Interviewer: The target is adenosylmethionine decarboxylase: MLTTSNLLGLHSLLTLHTLQLEKLMNLVDFASFLNQVLVDLKLEQVGEVLHEFENKSFTATFCLKESHICIHTWPEINTITTDVYLCNYSADNTEKVRVISNSIIRFFEASVVKQIEIQR

The starting binder is a nanobody: QVQLQESGGGLVQAGGSLRLSCAASGSTFSNFFVGWYRQAPGKEREQVAGINIADYAIYADSVKGRFTISRDNDTVYLQMNSLKPEDTAVYYCAAVDMKEVSPGKGKTYWGQGTQVTVSS

Modelled complex:
Amino acid sequence: MLTTSNLLGLHSLLTLHTLQLEKLMNLVDFASFLNQVLVDLKLEQVGEVLHEFENKSFTATFCLKESHICIHTWPEINTITTDVYLCNYSADNTEKVRVISNSIIRFFEASVVKQIEIQR
Amino acid sequence: QVQLQESGGGLVQAGGSLRLSCAASGSTFSNFFVGWYRQAPGKEREQVAGINIADYAIYADSVKGRFTISRDNDTVYLQMNSLKPEDTAVYYCAAVDMKEVSPGKGKTYWGQGTQVTVSS
């Protein structure tokens, strides 16, 4: 039987700001970037839903075998809201949650307005 | 519907300081995201600072450490210190009423601008 700490996945919740407006309005580039991060971390993606709004801001959900990554962009207020969750089903994925989160921050060249990490 | 008025521009020697103000007609800024932009002759307009409703600020690299955006209930300010000739531009405040933000449909209100001229 796994311990409670080994079963609880890390959920990272982020609010980010950036002046890189073009990145907030380019869903294709973000999706390509994130898919490469998932390949590099050997995380299996089982689906995605991608939606671009009229002003080119976007919302997306990336479904992983054991969790998900979600994002919204808000160009008019320089804001990204995103969350990264990986279950610890067969291994401790805590560091992968942080690698993904840091990769997203770097992709947007963003400042972290708020970050909350919750084990669930 | 919302009208913005900048003030505080003028002529200043290099190394000097100016404080710009932005006020909204008939309203307060408590629920607004506010940015300061500038446009020099022959150049594209660029954002130099922004402040969210929780008073988190973001700055362009070119002004970090020299400019400070701040807010009271009625007015948003841009304190500009250690001014350089390359800061010469028309400065605009821009505001987004968070009550009007929805995915893909934010509206930005612009002021008419105030001239800042920094002489050597």

Where do they meet?

Designer: The site spans target strand residues His17, Thr18, Phe53, Ser57, His72, Trp74, Ser111 and Val113, and loop residues Leu19, Asn55, Glu76, Ile77 and Asn78. Numbering is sequential along each chain, not by antibody convention. Every structure and binding outcome here is computed rather than measured.

Interviewer: Might the binder's p.Lys105Arg variant be expected to bind more poorly?

Designer: No; predicted binding is similar. This CDR3 position keeps its positive charge and still grazes target Asn55, adding only a brush with Glu76. The start remains the running best.

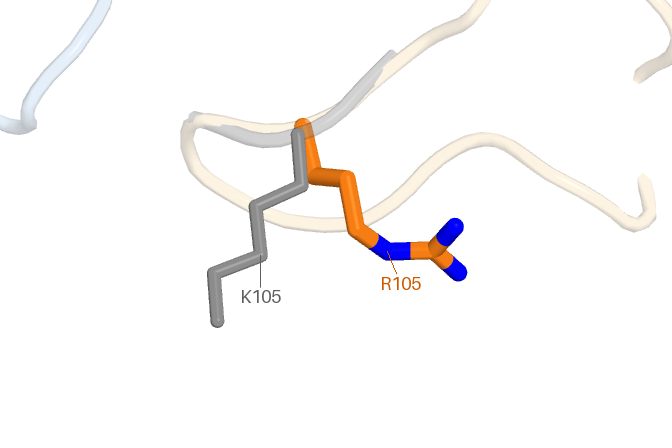
The p.Lys105Arg mutation, with old side chain gray and new orange; target residues, blue in close-ups, are too distant to appear. Each close-up shows one of several predicted models, with close polar atoms joined by dashes; only those that persist from model to model count as bonds in the text.

Interviewer: Does p.Tyr56Pro impair binding?

Designer: Yes, predicted binding is impaired. In CDR2, tyrosine rests against target Val113, while proline only skims Val113 and His17. Binder Asp55 picks up both, but binder Asn52 loses His17, suggesting that proline reshapes the loop.

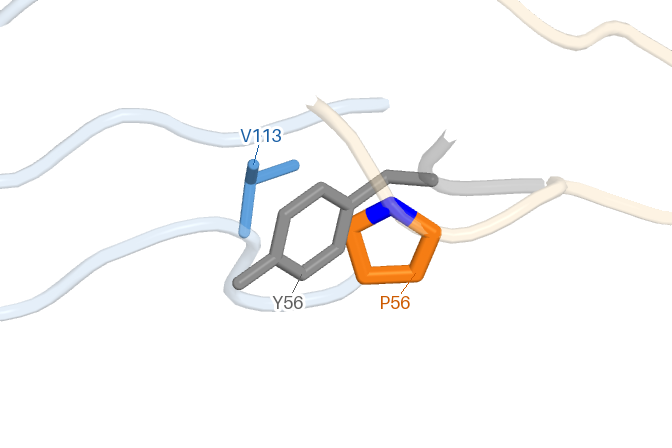
The p.Tyr56Pro mutation beside target Val113.

Interviewer: Would p.Phe33Leu with p.Gly106Ala be a gain or a loss?

Designer: A large predicted loss, with no reliable bound structure. Beforehand, CDR1's Phe33 lies against target Ile77 and Asn78, and CDR3's Gly106 grazes Glu76. Losing the ring may matter, but neither mutation is isolated.

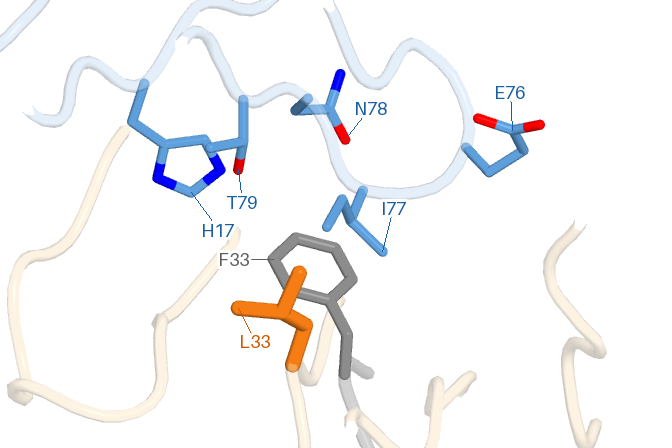
The p.Phe33Leu mutation near target Ile77 and Asn78.

Interviewer: Would p.Ser102Tyr with p.Lys105Arg likely compromise the binder's hold?

Designer: Unlikely; the modelled hold tightens, making this the running best. CDR3's Tyr102, like serine, only brushes target Trp74 and Glu76. Arg105 again grazes Asn55 and Glu76, and binder Tyr56 gains target Ser111. Since Arg105 alone changes little, Tyr102 probably contributes, though its contacts don't show how.

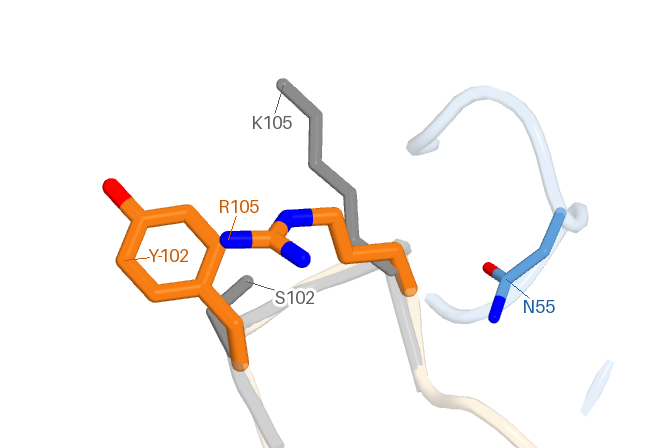
The p.Ser102Tyr and p.Lys105Arg mutations with target Asn55.

Interviewer: Might adding p.Tyr56Asn, p.Gly106Ala and p.Thr108Lys make it bind more poorly?

Designer: No; better binding is expected, and all three carry forward. Asn56 keeps target Val113 but gives up Ser111 and Val112, including a backbone hydrogen bond. In CDR3, Ala106 and Lys108 settle against target Glu76, which glycine only grazes and threonine doesn't steadily reach. An added methyl and a positive charge plausibly suit that acidic side chain, though the credit can't be divided.

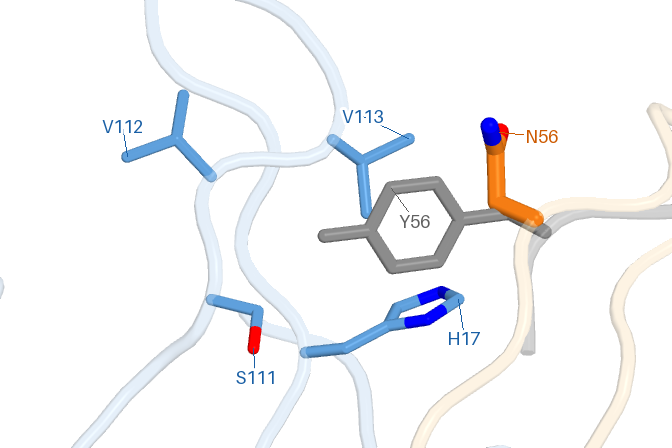
The p.Tyr56Asn mutation beside target Ser111, Val112 and Val113.

Interviewer: Does p.Pro103Trp with p.Ala106Arg impair binding?

Designer: Yes, severely in the prediction, which finds no dependable pose. In the running best, CDR3's Pro103 nestles against target Phe53 and Trp74, and Ala106 against Glu76. Much bulkier replacements may not fit.

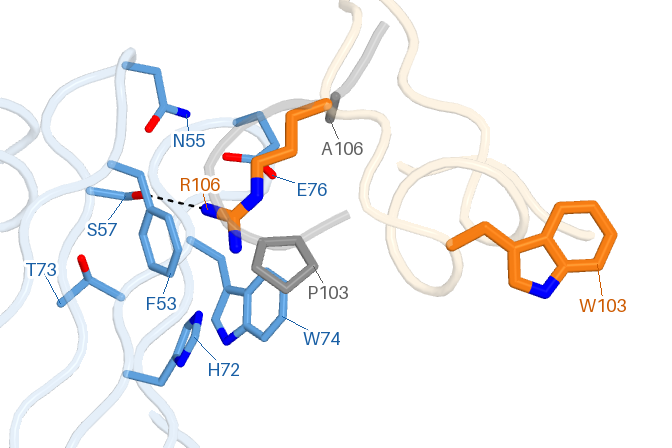
The p.Pro103Trp and p.Ala106Arg mutations near target Phe53, Trp74 and Glu76.

Interviewer: Would p.Phe33Ile, p.Tyr59Phe and p.Tyr102Leu together be a gain or a loss?

Designer: A large computed loss. Ile33 keeps target Ile77 but loses Asn78. Position 59 in CDR2 still only skims target Leu19, and position 102 Trp74. The contacts point tentatively to the missing Phe33 ring.

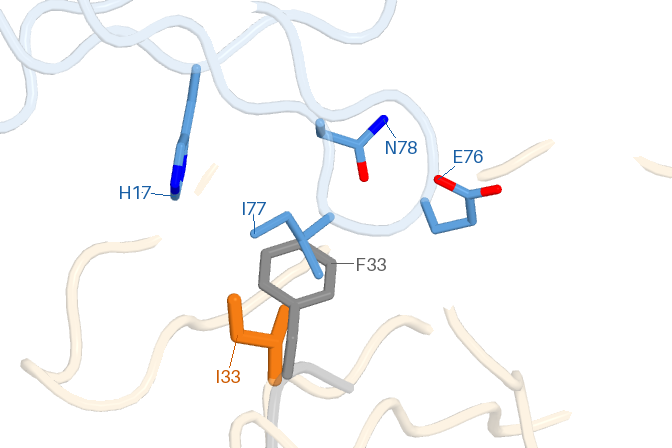
The p.Phe33Ile mutation beside target Ile77 and Asn78.

Interviewer: Would p.Val96Ile with p.Gly104Ser likely compromise the hold?

Designer: Yes, the predicted hold is far weaker, and the binder's placement uncertain. In CDR3, Val96 ordinarily meets target Glu76 and Ile77, while Gly104's backbone hydrogen-bonds to Asn55. Either enlargement could crowd the loop.

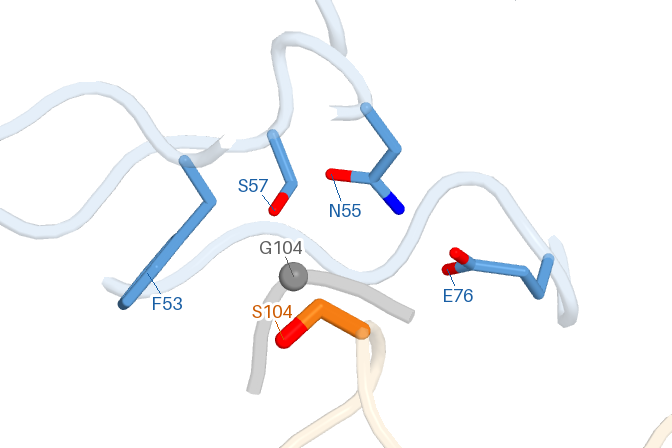
The p.Gly104Ser mutation near target Phe53 and Asn55.

Interviewer: Might a variant with p.Phe33Ile, p.Ile58Pro and p.Gly104Ser bind more poorly?

Designer: Yes, far poorer binding is expected, without a trustworthy pose. Besides altering the Phe33 ring and the flexible Gly104, this trial replaces CDR2's Ile58, which spans target His17, Thr18 and Leu19. Proline could distort the backbone there, but any of the three may be responsible.

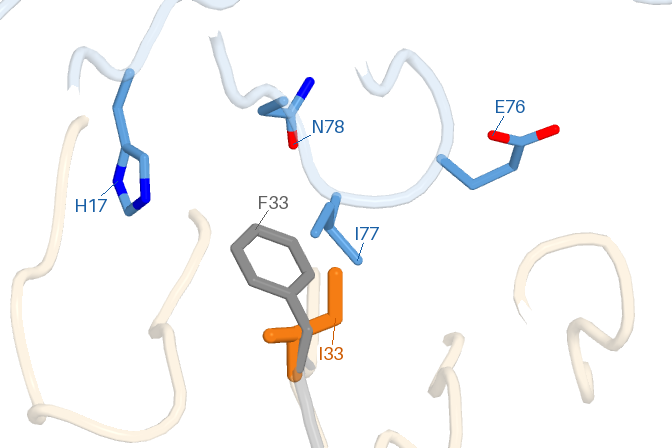
The p.Phe33Ile mutation, overlaid on the earlier pose, near target Ile77 and Asn78.

Interviewer: Do p.Asn56Leu, p.Val96Ala and p.Tyr102Ile impair binding?

Designer: Yes, modelled binding falls sharply. Leu56 retains target Val113 and Ile102 still brushes Trp74, but Ala96 loses Glu76 and scarcely reaches Ile77, possibly leaving a gap. New contacts don't compensate: binder Phe33 meets target His17, binder Val101 meets Ile77, and binder Lys108 hydrogen-bonds to Glu76's backbone.

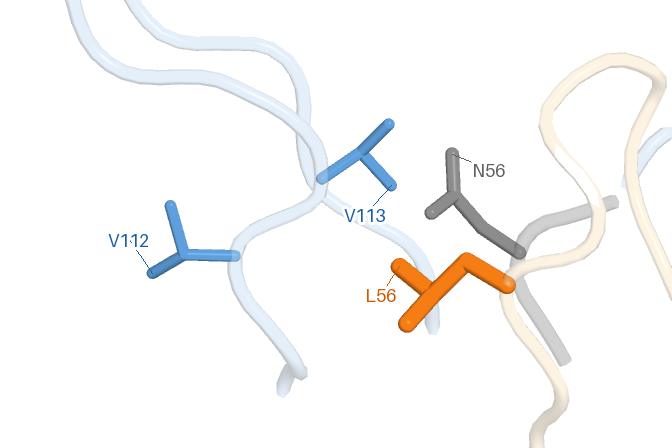
The p.Asn56Leu mutation beside target Val112 and Val113.

Interviewer: Would p.Phe33Ser, p.Asn56Gly and p.Gly104Leu be a gain or a loss?

Designer: A large predicted loss, with no convincing complex. The side chains meeting target Ile77, Asn78 and Val113 shrink or vanish, while the glycine bonded to target Asn55 gains bulk. Each could hurt.

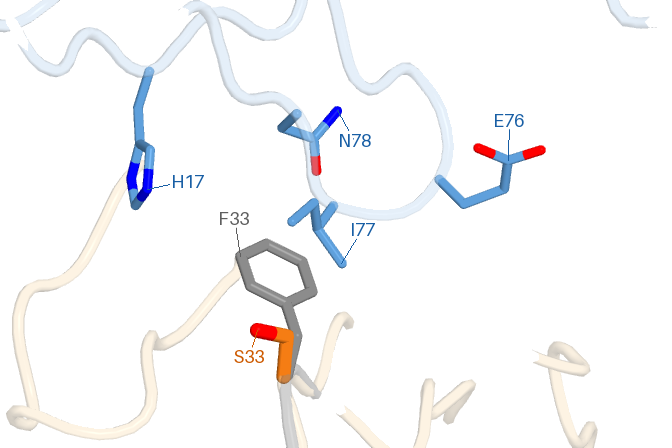
The p.Phe33Ser mutation, overlaid on the earlier pose, near target Ile77 and Asn78.

Interviewer: Would p.Phe33Glu alone likely compromise the hold?

Designer: Yes, a weaker hold is predicted. Glu33 keeps target Ile77 but loses Asn78, and binder Asn56 slips off Val113. A carboxylate seems a poor substitute for a broad ring beside nonpolar Ile77.

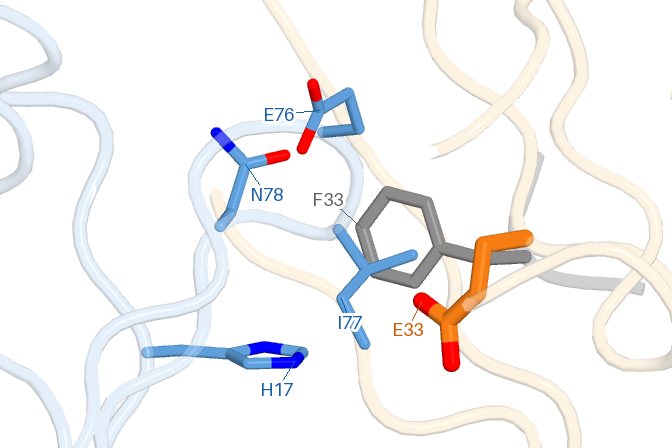
The p.Phe33Glu mutation beside target Ile77 and Asn78.

Interviewer: Might p.Asn56Gly with p.Tyr59Phe give poorer binding?

Designer: Yes, poorer binding is expected. Gly56 lets go of target Val113, Phe59 grazes Leu19 as tyrosine does, and binder Phe33 gains His17. Losing the side chain at 56 is a plausible cause, though it isn't isolated.

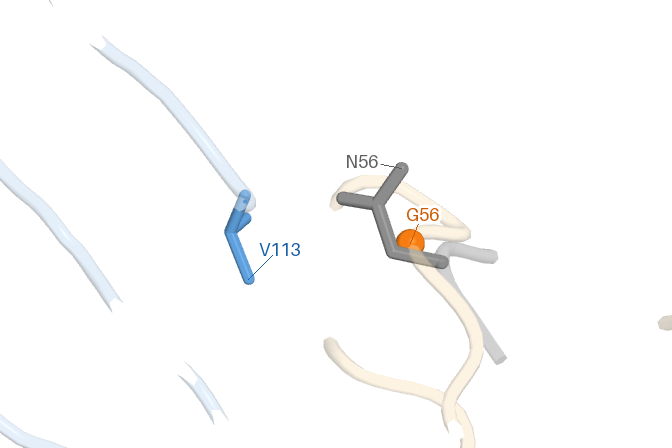
The p.Asn56Gly mutation near target Val113.

Interviewer: Does p.Asn52Asp impair binding?

Designer: No, it improves predicted binding and joins the running best. In CDR2, aspartate keeps asparagine's packing against target His17 and adds a hydrogen bond to it. The similarly sized carboxylate is probably a better acceptor for the histidine's ring NH.

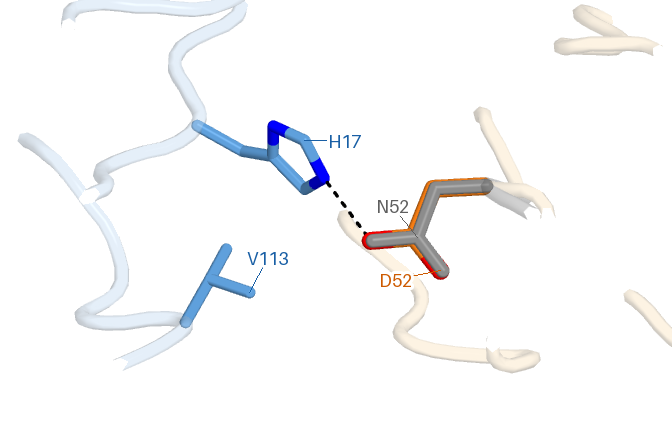
The p.Asn52Asp mutation with target His17 and Val113.

Interviewer: Would p.Phe33Arg, p.Asn56Ser and p.Lys108Ser be a gain or a loss?

Designer: A large computed loss. Arg33 keeps both target partners and adds hydrogen bonds to Asn78 and Ile77's backbone. However, Ser56 loses target Val113, and Ser108 only skims Glu76. Binder Asp52 also loses its His17 bond, and binder Ile58 trades Thr18 for Asn78. The new bonds apparently cannot offset the wider losses.

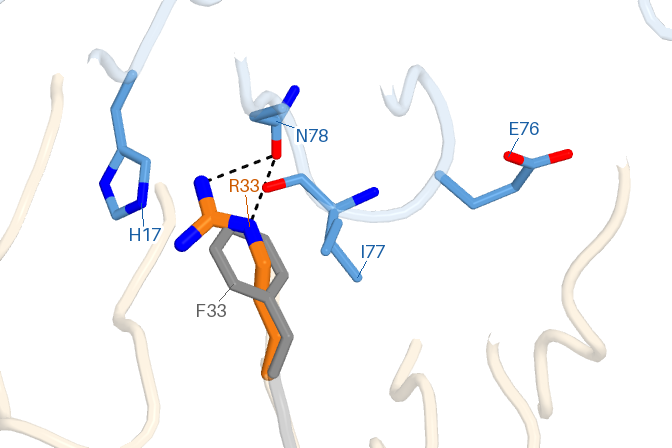
The p.Phe33Arg mutation beside target Ile77 and Asn78.

Interviewer: Would p.Pro103Leu likely compromise the hold?

Designer: Yes, the modelled hold weakens. Leucine loses proline's contacts with target Phe53 and Trp74, and binder Gly104 loses its bond to Asn55. Proline's compact ring probably both fits those aromatics and positions the neighboring backbone.

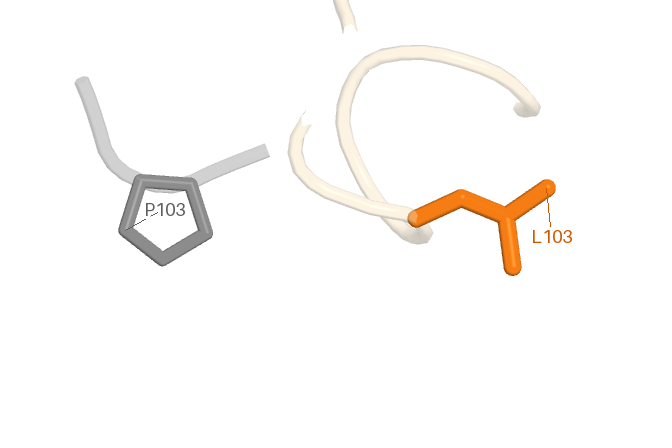
The p.Pro103Leu mutation, with the old binder overlaid on the new pose and no target residue close enough to draw.

Interviewer: Might the p.Gly104Glu variant bind more poorly?

Designer: Yes, poorer binding is expected. Glutamate gains packing against target Phe53, but the backbone bond to Asn55 disappears. Glycine may permit a loop shape that other residues disfavor.

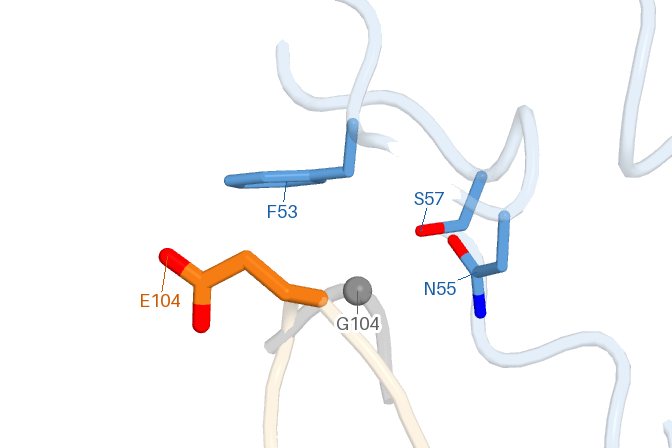
The p.Gly104Glu mutation near target Phe53, Asn55 and Ser57.

Interviewer: Which design is best overall?

Designer: The one carrying p.Asn52Asp, p.Tyr56Asn, p.Ser102Tyr, p.Lys105Arg, p.Gly106Ala and p.Thr108Lys: QVQLQESGGGLVQAGGSLRLSCAASGSTFSNFFVGWYRQAPGKEREQVAGIDIADNAIYADSVKGRFTISRDNDTVYLQMNSLKPEDTAVYYCAAVDMKEVYPGRAKKYWGQGTQVTVSS

It is predicted to bind far better than the start, with a confidently modelled interface.

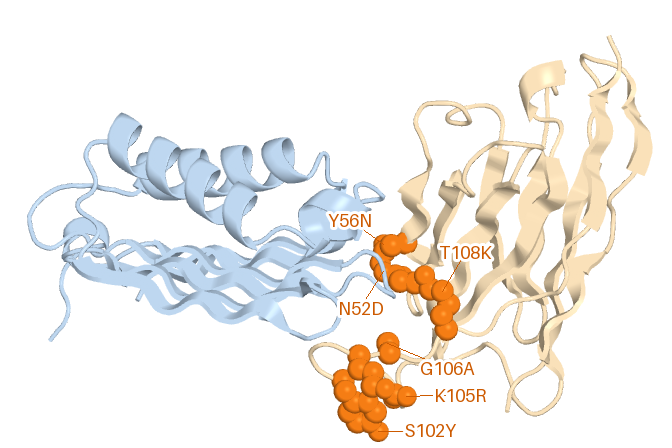
The final complex, target pale blue and binder pale orange, with side chains that differ from the start as orange spheres.

Interviewer: What does this target want from a binder?

Designer: The predictions favor nonpolar cover for target Ile77, from binder Phe33, Val96, Met98 and Val101, the last also meeting Trp74. They favor compact Pro103 against target Phe53 and Trp74, with Gly104's backbone bonding to Asn55.

At target His17 they favor a carboxylate, Asp52, alongside hydrophobic Ile58, and at Val113 a side chain that stays in reach, such as Asn56. Small Ala106 and positive Lys108 appear to suit target Glu76, though they arrive together with Asn56. Binder Tyr102 seems useful for unclear reasons. Framework Gln47 meets target Leu19 and hydrogen-bonds to Asn78, but like Met98 and Val101 it is never varied.

The predictions discourage replacing Phe33, Pro103 or Gly104, or putting proline at 56. On evidence from combined mutations only, they also discourage resizing Val96, shrinking Asn56 and putting proline at 58.